Substitutions in an antibody Fv against a stress-response A/B barrel domain protein

The target is the stress-response A/B barrel domain-containing protein from Verrucomicrobiota (the sequence may be one domain of it): MMHLASLTRKLMFLPNACTNTIALRIVTAMFSHVVIFWTQTDVPNATEQLLAGAEKYLKPCPGVLHYHCGRMADSHRDVVDQSYQVALNLVFEDRAAQDDYQTHPLHVEFVEKIFKTCCERVVVYDFEN

The starting binder is an antibody Fv, VH and VL, with residues numbered sequentially along each chain: VH: EVHLQQSGPELVKPGASVKMSCKTSGYTSTDYSMHWMKQSHGKSLEWIGGIDSVFGIITYNQKFKVRATLTVGRSSSTAYMDLRSLTSEDSAVYYCVRMALLYGSPEDVWGAGTTVTVSS VL: DIVLTQSPGSLTVSLGQRATISCRASESVTFEGLKFMHWYQQKPGQSPKLLIYRASNLAFGIPARFNGSGSGTDFALTINPVEADDVATYFCQQDLFSKITFGGGTKLEIK

The predicted pose of the binder on its target:
Amino acid sequence: MMHLASLTRKLMFLPNACTNTIALRIVTAMFSHVVIFWTQTDVPNATEQLLAGAEKYLKPCPGVLHYHCGRMADSHRDVVDQSYQVALNLVFEDRAAQDDYQTHPLHVEFVEKIFKTCCERVVVYDFEN
Amino acid sequence: EVHLQQSGPELVKPGASVKMSCKTSGYTSTDYSMHWMKQSHGKSLEWIGGIDSVFGIITYNQKFKVRATLTVGRSSSTAYMDLRSLTSEDSAVYYCVRMALLYGSPEDVWGAGTTVTVSS
Amino acid sequence: DIVLTQSPGSLTVSLGQRATISCRASESVTFEGLKFMHWYQQKPGQSPKLLIYRASNLAFGIPARFNGSGSGTDFALTINPVEADDVATYFCQQDLFSKITFGGGTKLEIK
Repeated sequence: MMHLASLTRKLMFLPNACTNTIALRIVTAMFSHVVIFWTQTDVPNATEQLLAGAEKYLKPCPGVLHYHCGRMADSHRDVVDQSYQVALNLVFEDRAAQDDYQTHPLHVEFVEKIFKTCCERVVVYDFEN
Repeated sequence: EVHLQQSGPELVKPGASVKMSCKTSGYTSTDYSMHWMKQSHGKSLEWIGGIDSVFGIITYNQKFKVRATLTVGRSSSTAYMDLRSLTSEDSAVYYCVRMALLYGSPEDVWGAGTTVTVSS
Repeated sequence: DIVLTQSPGSLTVSLGQRATISCRASESVTFEGLKFMHWYQQKPGQSPKLLIYRASNLAFGIPARFNGSGSGTDFALTINPVEADDVATYFCQQDLFSKITFGGGTKLEIK
């Protein structure tokens, strides 16, 4: 009869097949939401407030699988846009999760309290598998 | 309940300055913004500027930026607007407006307005 | 600045009829599925009162005969049925960024 230690070794040798199947389904369903922010020149510390606001209000939103918000990187190849200040990258399980995010009270708080004050231009890029 | 008490009417000459006040009383939240609106007789509203309470960020309508100064006295719960170099075109009612959110829904409170008359 | 153009400038309707007021923005006032267009009512001698926020949501205490609609740059306020208490001037207002602007207003009168 197989004891617990033997079962654990068996699961360790099999996990890649199950993990690969699960990971493949997750990858093929993902919805990415990228937001590029230009901050108002007349607002002191707009970049810092935007970063702090995204961390406070957007990161804890339900359905966010991956969160990255950062300053424009110092990158100078010809095709690299260097005109913005902050970028946000959110990944959701699917479009429905992203739609729920848009109406969520935390997202509304971010837009009303942070975005409207700090920003003068915005561009959104949505993409999916 | 929140109430905004605005300072009384002003009668001034061209070139003068006026400083209006807007005192908040009653229950208040800590996350709000105070805005000033101009309304000339029989016309629409024009936004002058606003101050948010969280970081004290001040934003101005570019038309007024040179002549208007918004401040708050936090201990007195009073917002102020100083408008300088007045002309007859500045004759209007000036409203203060407290804008806040409760669970994503706006809760606006308007003052009764301060009438400013600029005459020679 | 985002320019808001209201039409008509004035409107006369009978009690119990439908009144429709249009507001066109010079550029989109939508971000992240939120429509930053609002409607205010102002009666003579009074401060403006919020009726509709974010295009279609009734403000607290506003009767359901007020209805907001629209998307992109085109928005409307509908009052149905019109009652005597609705005699007022109506303004659209946008606040997508820090620069708040208002429409020119529409006076509603009862015949």

The structures, contacts and binding changes below are all computed by a structure prediction model, not measured, and real binding may differ.

1. The first candidate carries three VL substitutions: valine in place of Phe31, methionine in place of Leu34 and leucine in place of Phe97. Once these are introduced, the binder is predicted to become a weaker binder. In CDR-L1, Phe31 packs against the target's Val35, Val111, Phe115 and Val122, while Val31 keeps only Phe115. Met34 holds the same contacts as Leu34, with Val108 and Val111. In CDR-L3, Phe97 touches Phe115, Cys119, Glu120 and Arg121; Leu97 keeps Phe115 and Glu120. The smaller side chains at 31 and 97 probably cover less of the target, though the three effects can't be separated. The starting design stays the best design so far.

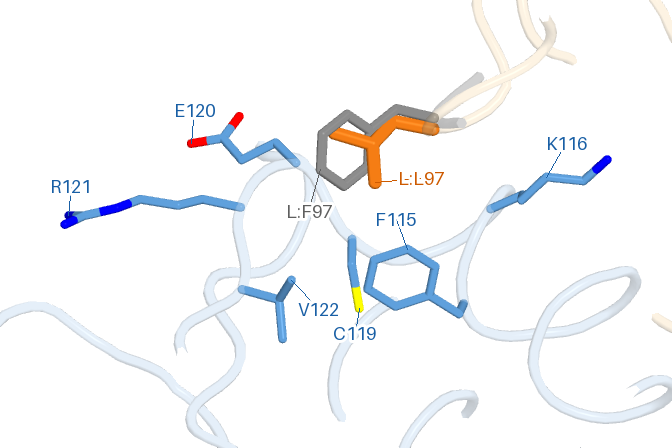
Leucine in place of VL Phe97, near target Phe115, Cys119, Glu120 and Arg121; old side chain gray, new one orange, target residues blue. Dashes in these pictures mark polar contacts in a single prediction; the discussion ignores those that don't recur across predictions.

2. Entry type: variant. Change: tryptophan in place of VL Phe36. Predicted verdict: destabilizing for binding. Residue 36 is in CDR-L1, and both Phe36 and Trp36 pack on the target's Val111 and Lys116. The differences are around it: VL Arg54 loses its salt bridge with Glu112, and VL Leu34 lets go of Val111. VH Leu101 does pick up Val108. A likely reading is that the larger ring crowds its neighbours. Phe36 stays.

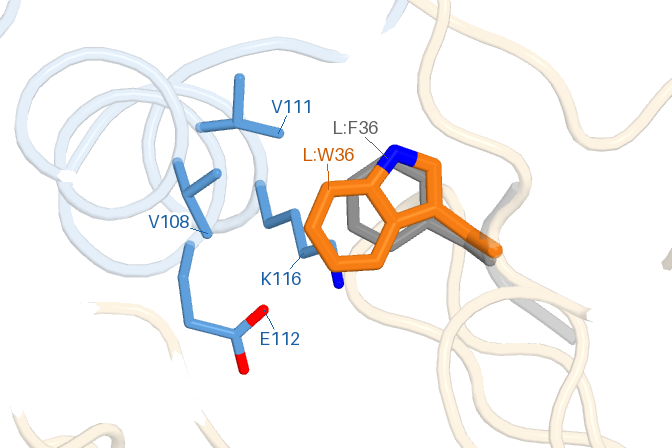
Tryptophan in place of VL Phe36, with target Val108, Val111, Glu112 and Lys116.

3. The next candidate combines phenylalanine in place of VH Tyr103, histidine in place of VL Phe97 and glutamate in place of VL Ser98. This variant binds the target much worse, probably. In the best design so far, VH Tyr103 only grazes Glu109, Phe97 packs on Phe115, Cys119, Glu120 and Arg121, and Ser98 hydrogen-bonds to Gln40 and, backbone to backbone, to Lys116. With the three substitutions the model can't place the binder reliably, so there are no new contacts to read. Swapping Phe97 for a more polar ring may cost greasy contact, but no single substitution can be blamed. None is kept.

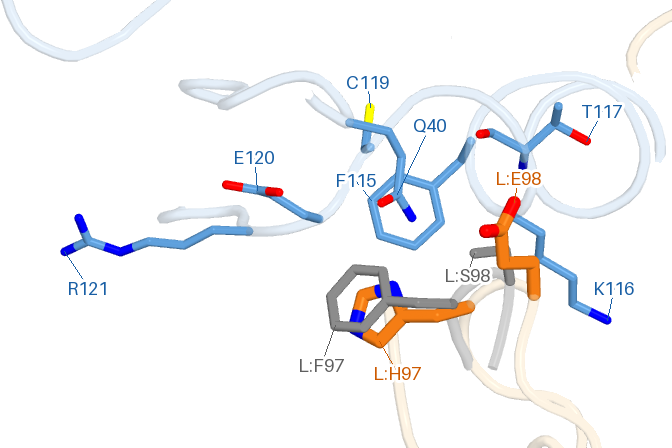
Histidine in place of VL Phe97 and glutamate in place of VL Ser98, with target Gln40, Phe115, Lys116 and Glu120.

4. This candidate has tryptophan in place of Phe31, serine in place of Arg54 and glutamate in place of Asp95, all in VL. Per the model, binding after these substitutions, relative to the best design so far, moves sharply downward. Phe31 sits among Val35, Val111, Phe115 and Val122. Arg54, in CDR-L2, forms a salt bridge with Glu112, and Asp95 forms one with Lys116 while lying close to the like-charged Glu112. The new pose is again unreliable. Serine has no charge to offer Glu112, which may be part of the loss, but the trio can't be untangled. The original three residues remain.

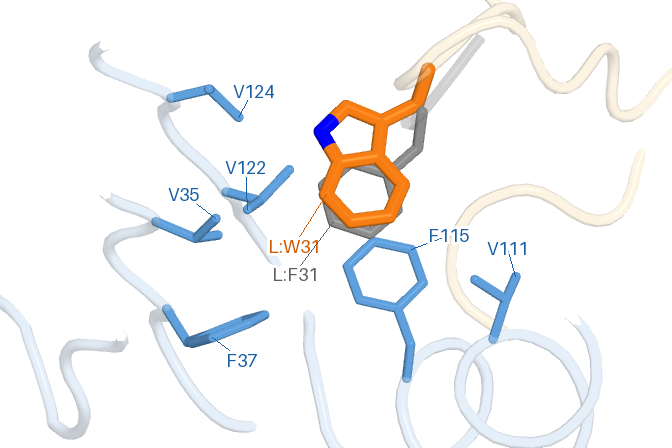
Tryptophan in place of VL Phe31, with target Val35, Val111, Phe115 and Val122.

5. Here there is one substitution, aspartate in place of VL Glu32 in CDR-L1. Under this variant, interaction with the target is predicted to be essentially unaffected. Glu32 hydrogen-bonds to His33 and His107 and packs on both. Asp32 keeps both hydrogen bonds but packs only on His107, while VL Leu34 gains a contact there. The acid group is the same and only the chain is shorter, which may be why little changes. Glu32 stays for now.

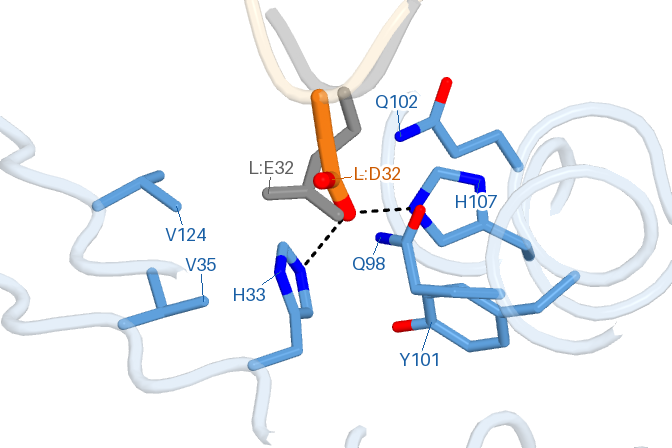
Aspartate in place of VL Glu32, with target His33 and His107.

6. The substitution is valine in place of VH Thr59, in CDR-H2. For this variant, we'd expect binding to be about on par with that of the best design so far. Thr59 only brushes the target's Val43 and Thr117, and Val59 only brushes Thr117. A side chain at the edge of the contact probably has little to win or lose from a change of similar size. Thr59 is retained.

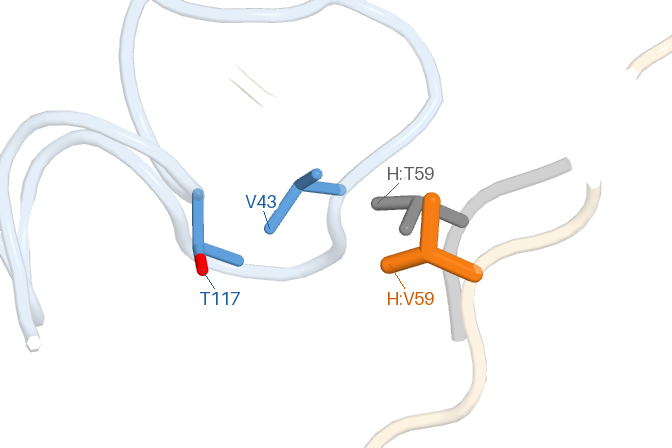
Valine in place of VH Thr59, with target Val43 and Thr117.

7. Now alanine in place of VL Phe97, on its own. Once it is introduced, the binder is predicted to become a far weaker binder. Phe97 spans Phe115, Cys119, Glu120 and Arg121, and with Ala97 the model no longer finds a dependable pose. Alanine is far too small to fill the same space, which is the probable reason. Because nothing else changes, this drop does belong to position 97. Phe97 stays.

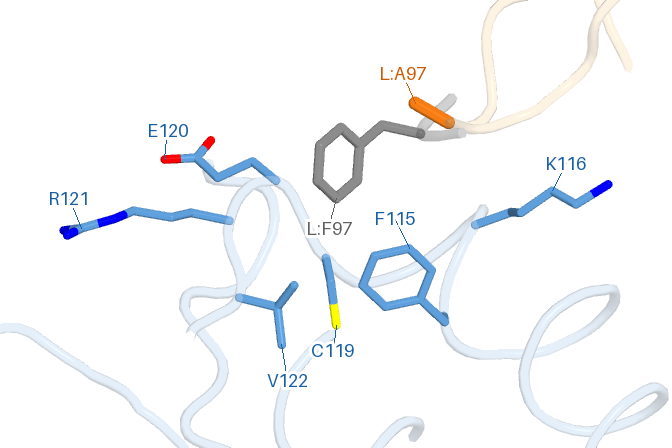
Alanine in place of VL Phe97, with target Phe115, Cys119, Glu120 and Arg121.

8. Entry type: variant. Change: leucine in place of VH Asp31. Predicted verdict: destabilizing for binding. Asp31, in CDR-H1, packs on the target's Lys113 and forms a salt bridge with it. Leu31 still packs on Lys113, but the salt bridge is gone. An uncharged side chain can't pair with the lysine's positive charge, and that likely accounts for the loss. Asp31 is kept.

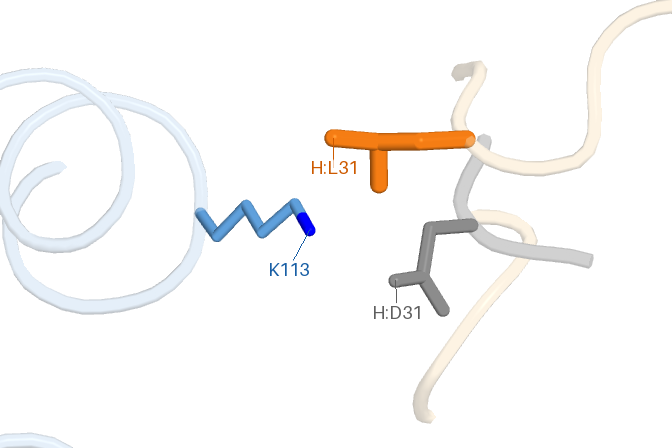
Leucine in place of VH Asp31, with target Lys113.

9. Back to CDR-L1, with leucine in place of VL Phe36. This variant binds the target better, probably. Phe36 packs on Val111 and Lys116, whereas Leu36 packs only on Lys116, so the contact list alone doesn't explain the gain. Taken with the tryptophan result, it may be that a smaller greasy side chain simply fits this spot more easily. Leu36 is carried forward, and this becomes the best design so far.

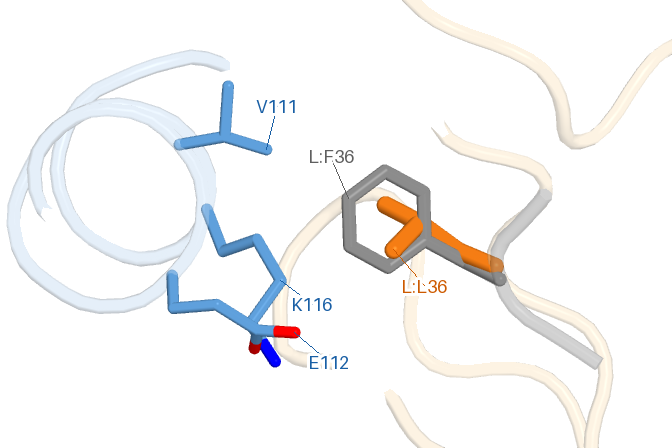
Leucine in place of VL Phe36, with target Val111, Glu112 and Lys116.

10. On top of Leu36, this candidate adds asparagine in place of VH Asp52, aspartate in place of VL Glu32 and tyrosine in place of VL Leu96. Per the model, binding after these substitutions, relative to the best design so far, moves upward. VH Asp52, in CDR-H2, only skims Thr117; Asn52 hydrogen-bonds to it. Asp32 keeps the hydrogen bonds to His33 and His107. In CDR-L3, Leu96 grazes Phe115 and Lys116, while Tyr96 packs on Phe115, plausibly as one aromatic ring against another. VH Tyr103 also gains Pro105 and Val108, though VH Leu101 loses Glu112. The credit is shared, since the three arrive together. All three are carried forward in the new best design so far.

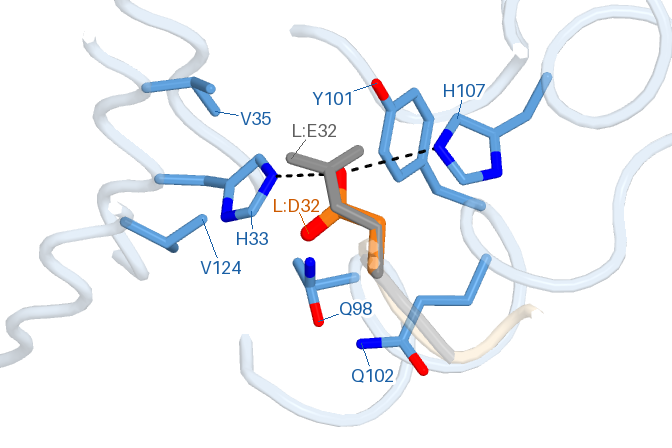
Aspartate in place of VL Glu32, with target His33 and His107.

11. The substitution is glycine in place of VL Asp32. Under this variant, interaction with the target is predicted to be disfavoured. Asp32 hydrogen-bonds to His33 and His107 and packs on His107; Gly32 merely grazes Gln102 and His107. The neighbouring VL Gly33 gains a backbone hydrogen bond to Gln102, but VH Ile57 loses Thr117. With no side chain, glycine can't replace the acid's bonds to the histidines, a likely cause. Asp32 stays.

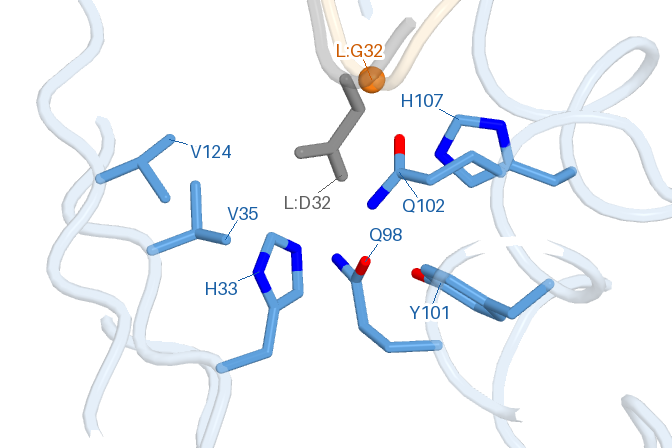
Glycine in place of VL Asp32, with target His33, Gln102 and His107.

12. This candidate combines arginine in place of VH Tyr103, alanine in place of VL Asp32 and leucine in place of VL Tyr96. For this variant, we'd expect binding to be far weaker than that of the best design so far. Tyr103, in CDR-H3, packs on Pro105 and Val108, while Arg103 only skims Glu112. Ala32 still packs on His107 but makes no hydrogen bonds to the histidines. Leu96 keeps Phe115. Losing both the aromatic ring at 103 and the acid at 32 may add up, but the shares are unknown. None is adopted.

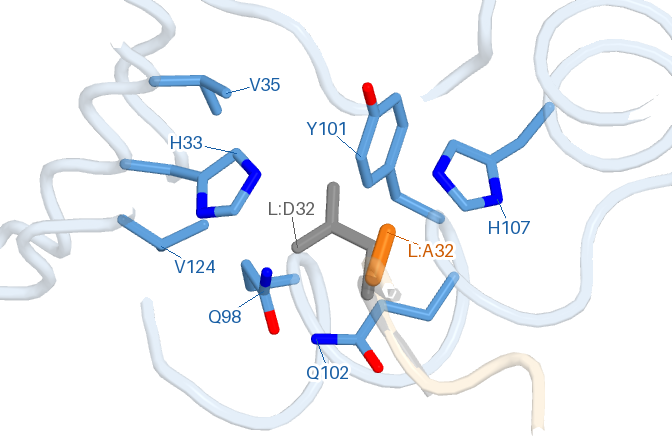
Alanine in place of VL Asp32, with target His33, Gln102 and His107.

13. Next is tyrosine in place of VL Asp32. Once it is introduced, the binder is predicted to become a far weaker binder. Tyr32 hydrogen-bonds to His33, Gln98 and Asp126 and packs on His33, Gln98, Gln102 and Asp126, but it loses His107, and the whole binder shifts on the target. More contacts at this one residue don't rescue the prediction; a side chain this bulky probably doesn't fit the original arrangement. Asp32 remains.

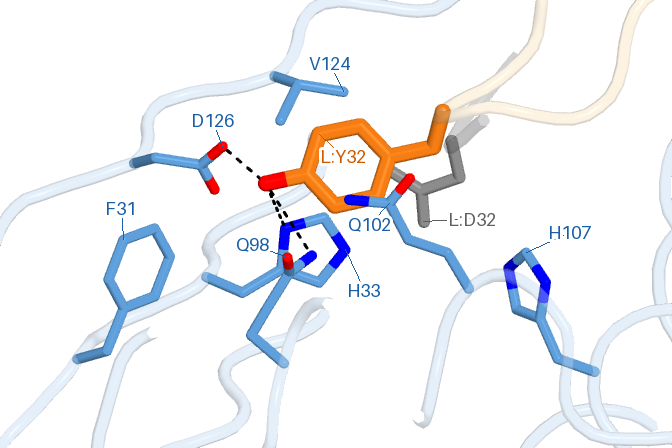
Tyrosine in place of VL Asp32, with target His33, Gln98, Gln102 and Asp126.

14. Entry type: variant. Change: glutamine in place of VL Asp32. Predicted verdict: strongly destabilizing for binding. Gln32 keeps the hydrogen bond to His33 and the packing on His107, but loses the hydrogen bond to His107. Glutamine is polar yet uncharged, so the missing negative charge beside two histidines may matter. The contacts alone don't explain so large a drop. Asp32 is kept.

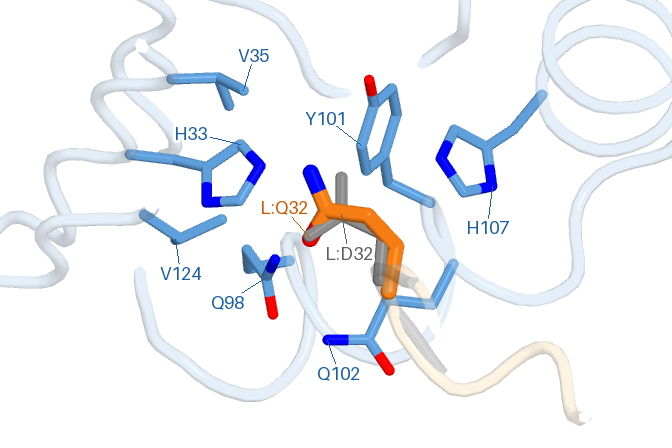
Glutamine in place of VL Asp32, with target His33 and His107.

The overall best is therefore the candidate from paragraph 10, predicted to bind far better than the start. It differs by Asn52 in VH and by Asp32, Leu36 and Tyr96 in VL: VH: EVHLQQSGPELVKPGASVKMSCKTSGYTSTDYSMHWMKQSHGKSLEWIGGINSVFGIITYNQKFKVRATLTVGRSSSTAYMDLRSLTSEDSAVYYCVRMALLYGSPEDVWGAGTTVTVSS VL: DIVLTQSPGSLTVSLGQRATISCRASESVTFDGLKLMHWYQQKPGQSPKLLIYRASNLAFGIPARFNGSGSGTDFALTINPVEADDVATYFCQQDYFSKITFGGGTKLEIK

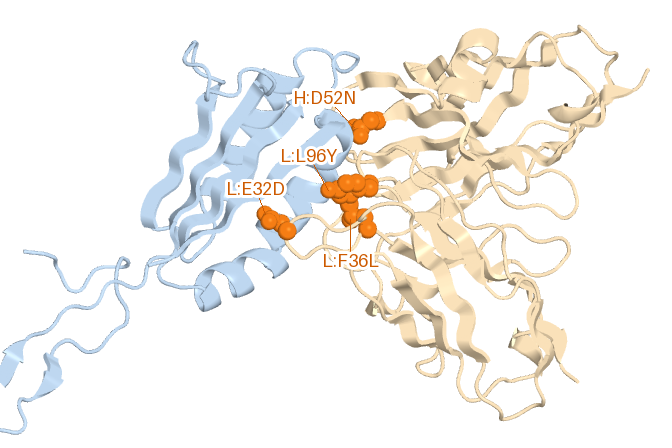
The whole final complex, target pale blue and binder pale orange, with the side chains that differ from the start as orange spheres.

What does this target want from a binder? The predictions favor a large aromatic at VL 97, against Phe115, Cys119, Glu120 and Arg121; alanine there alone is costly, and leucine and histidine appear only in losing combinations. VL Phe31 also looks worth keeping in its greasy pocket, though valine and tryptophan were never tried there alone. At VL 32, facing His33 and His107, they favor a compact acid: aspartate and glutamate look equivalent, while glycine, tyrosine and glutamine all lose ground. At VL 36, leucine is favored over phenylalanine, and tryptophan is best avoided. VH 31 should stay acidic to pair with Lys113. VH Asn52 and VL Tyr96 come recommended only as part of a winning set, and VH Tyr103 is best left alone, as both replacements sit in poor combinations. VH 59, at the rim, seems to matter little.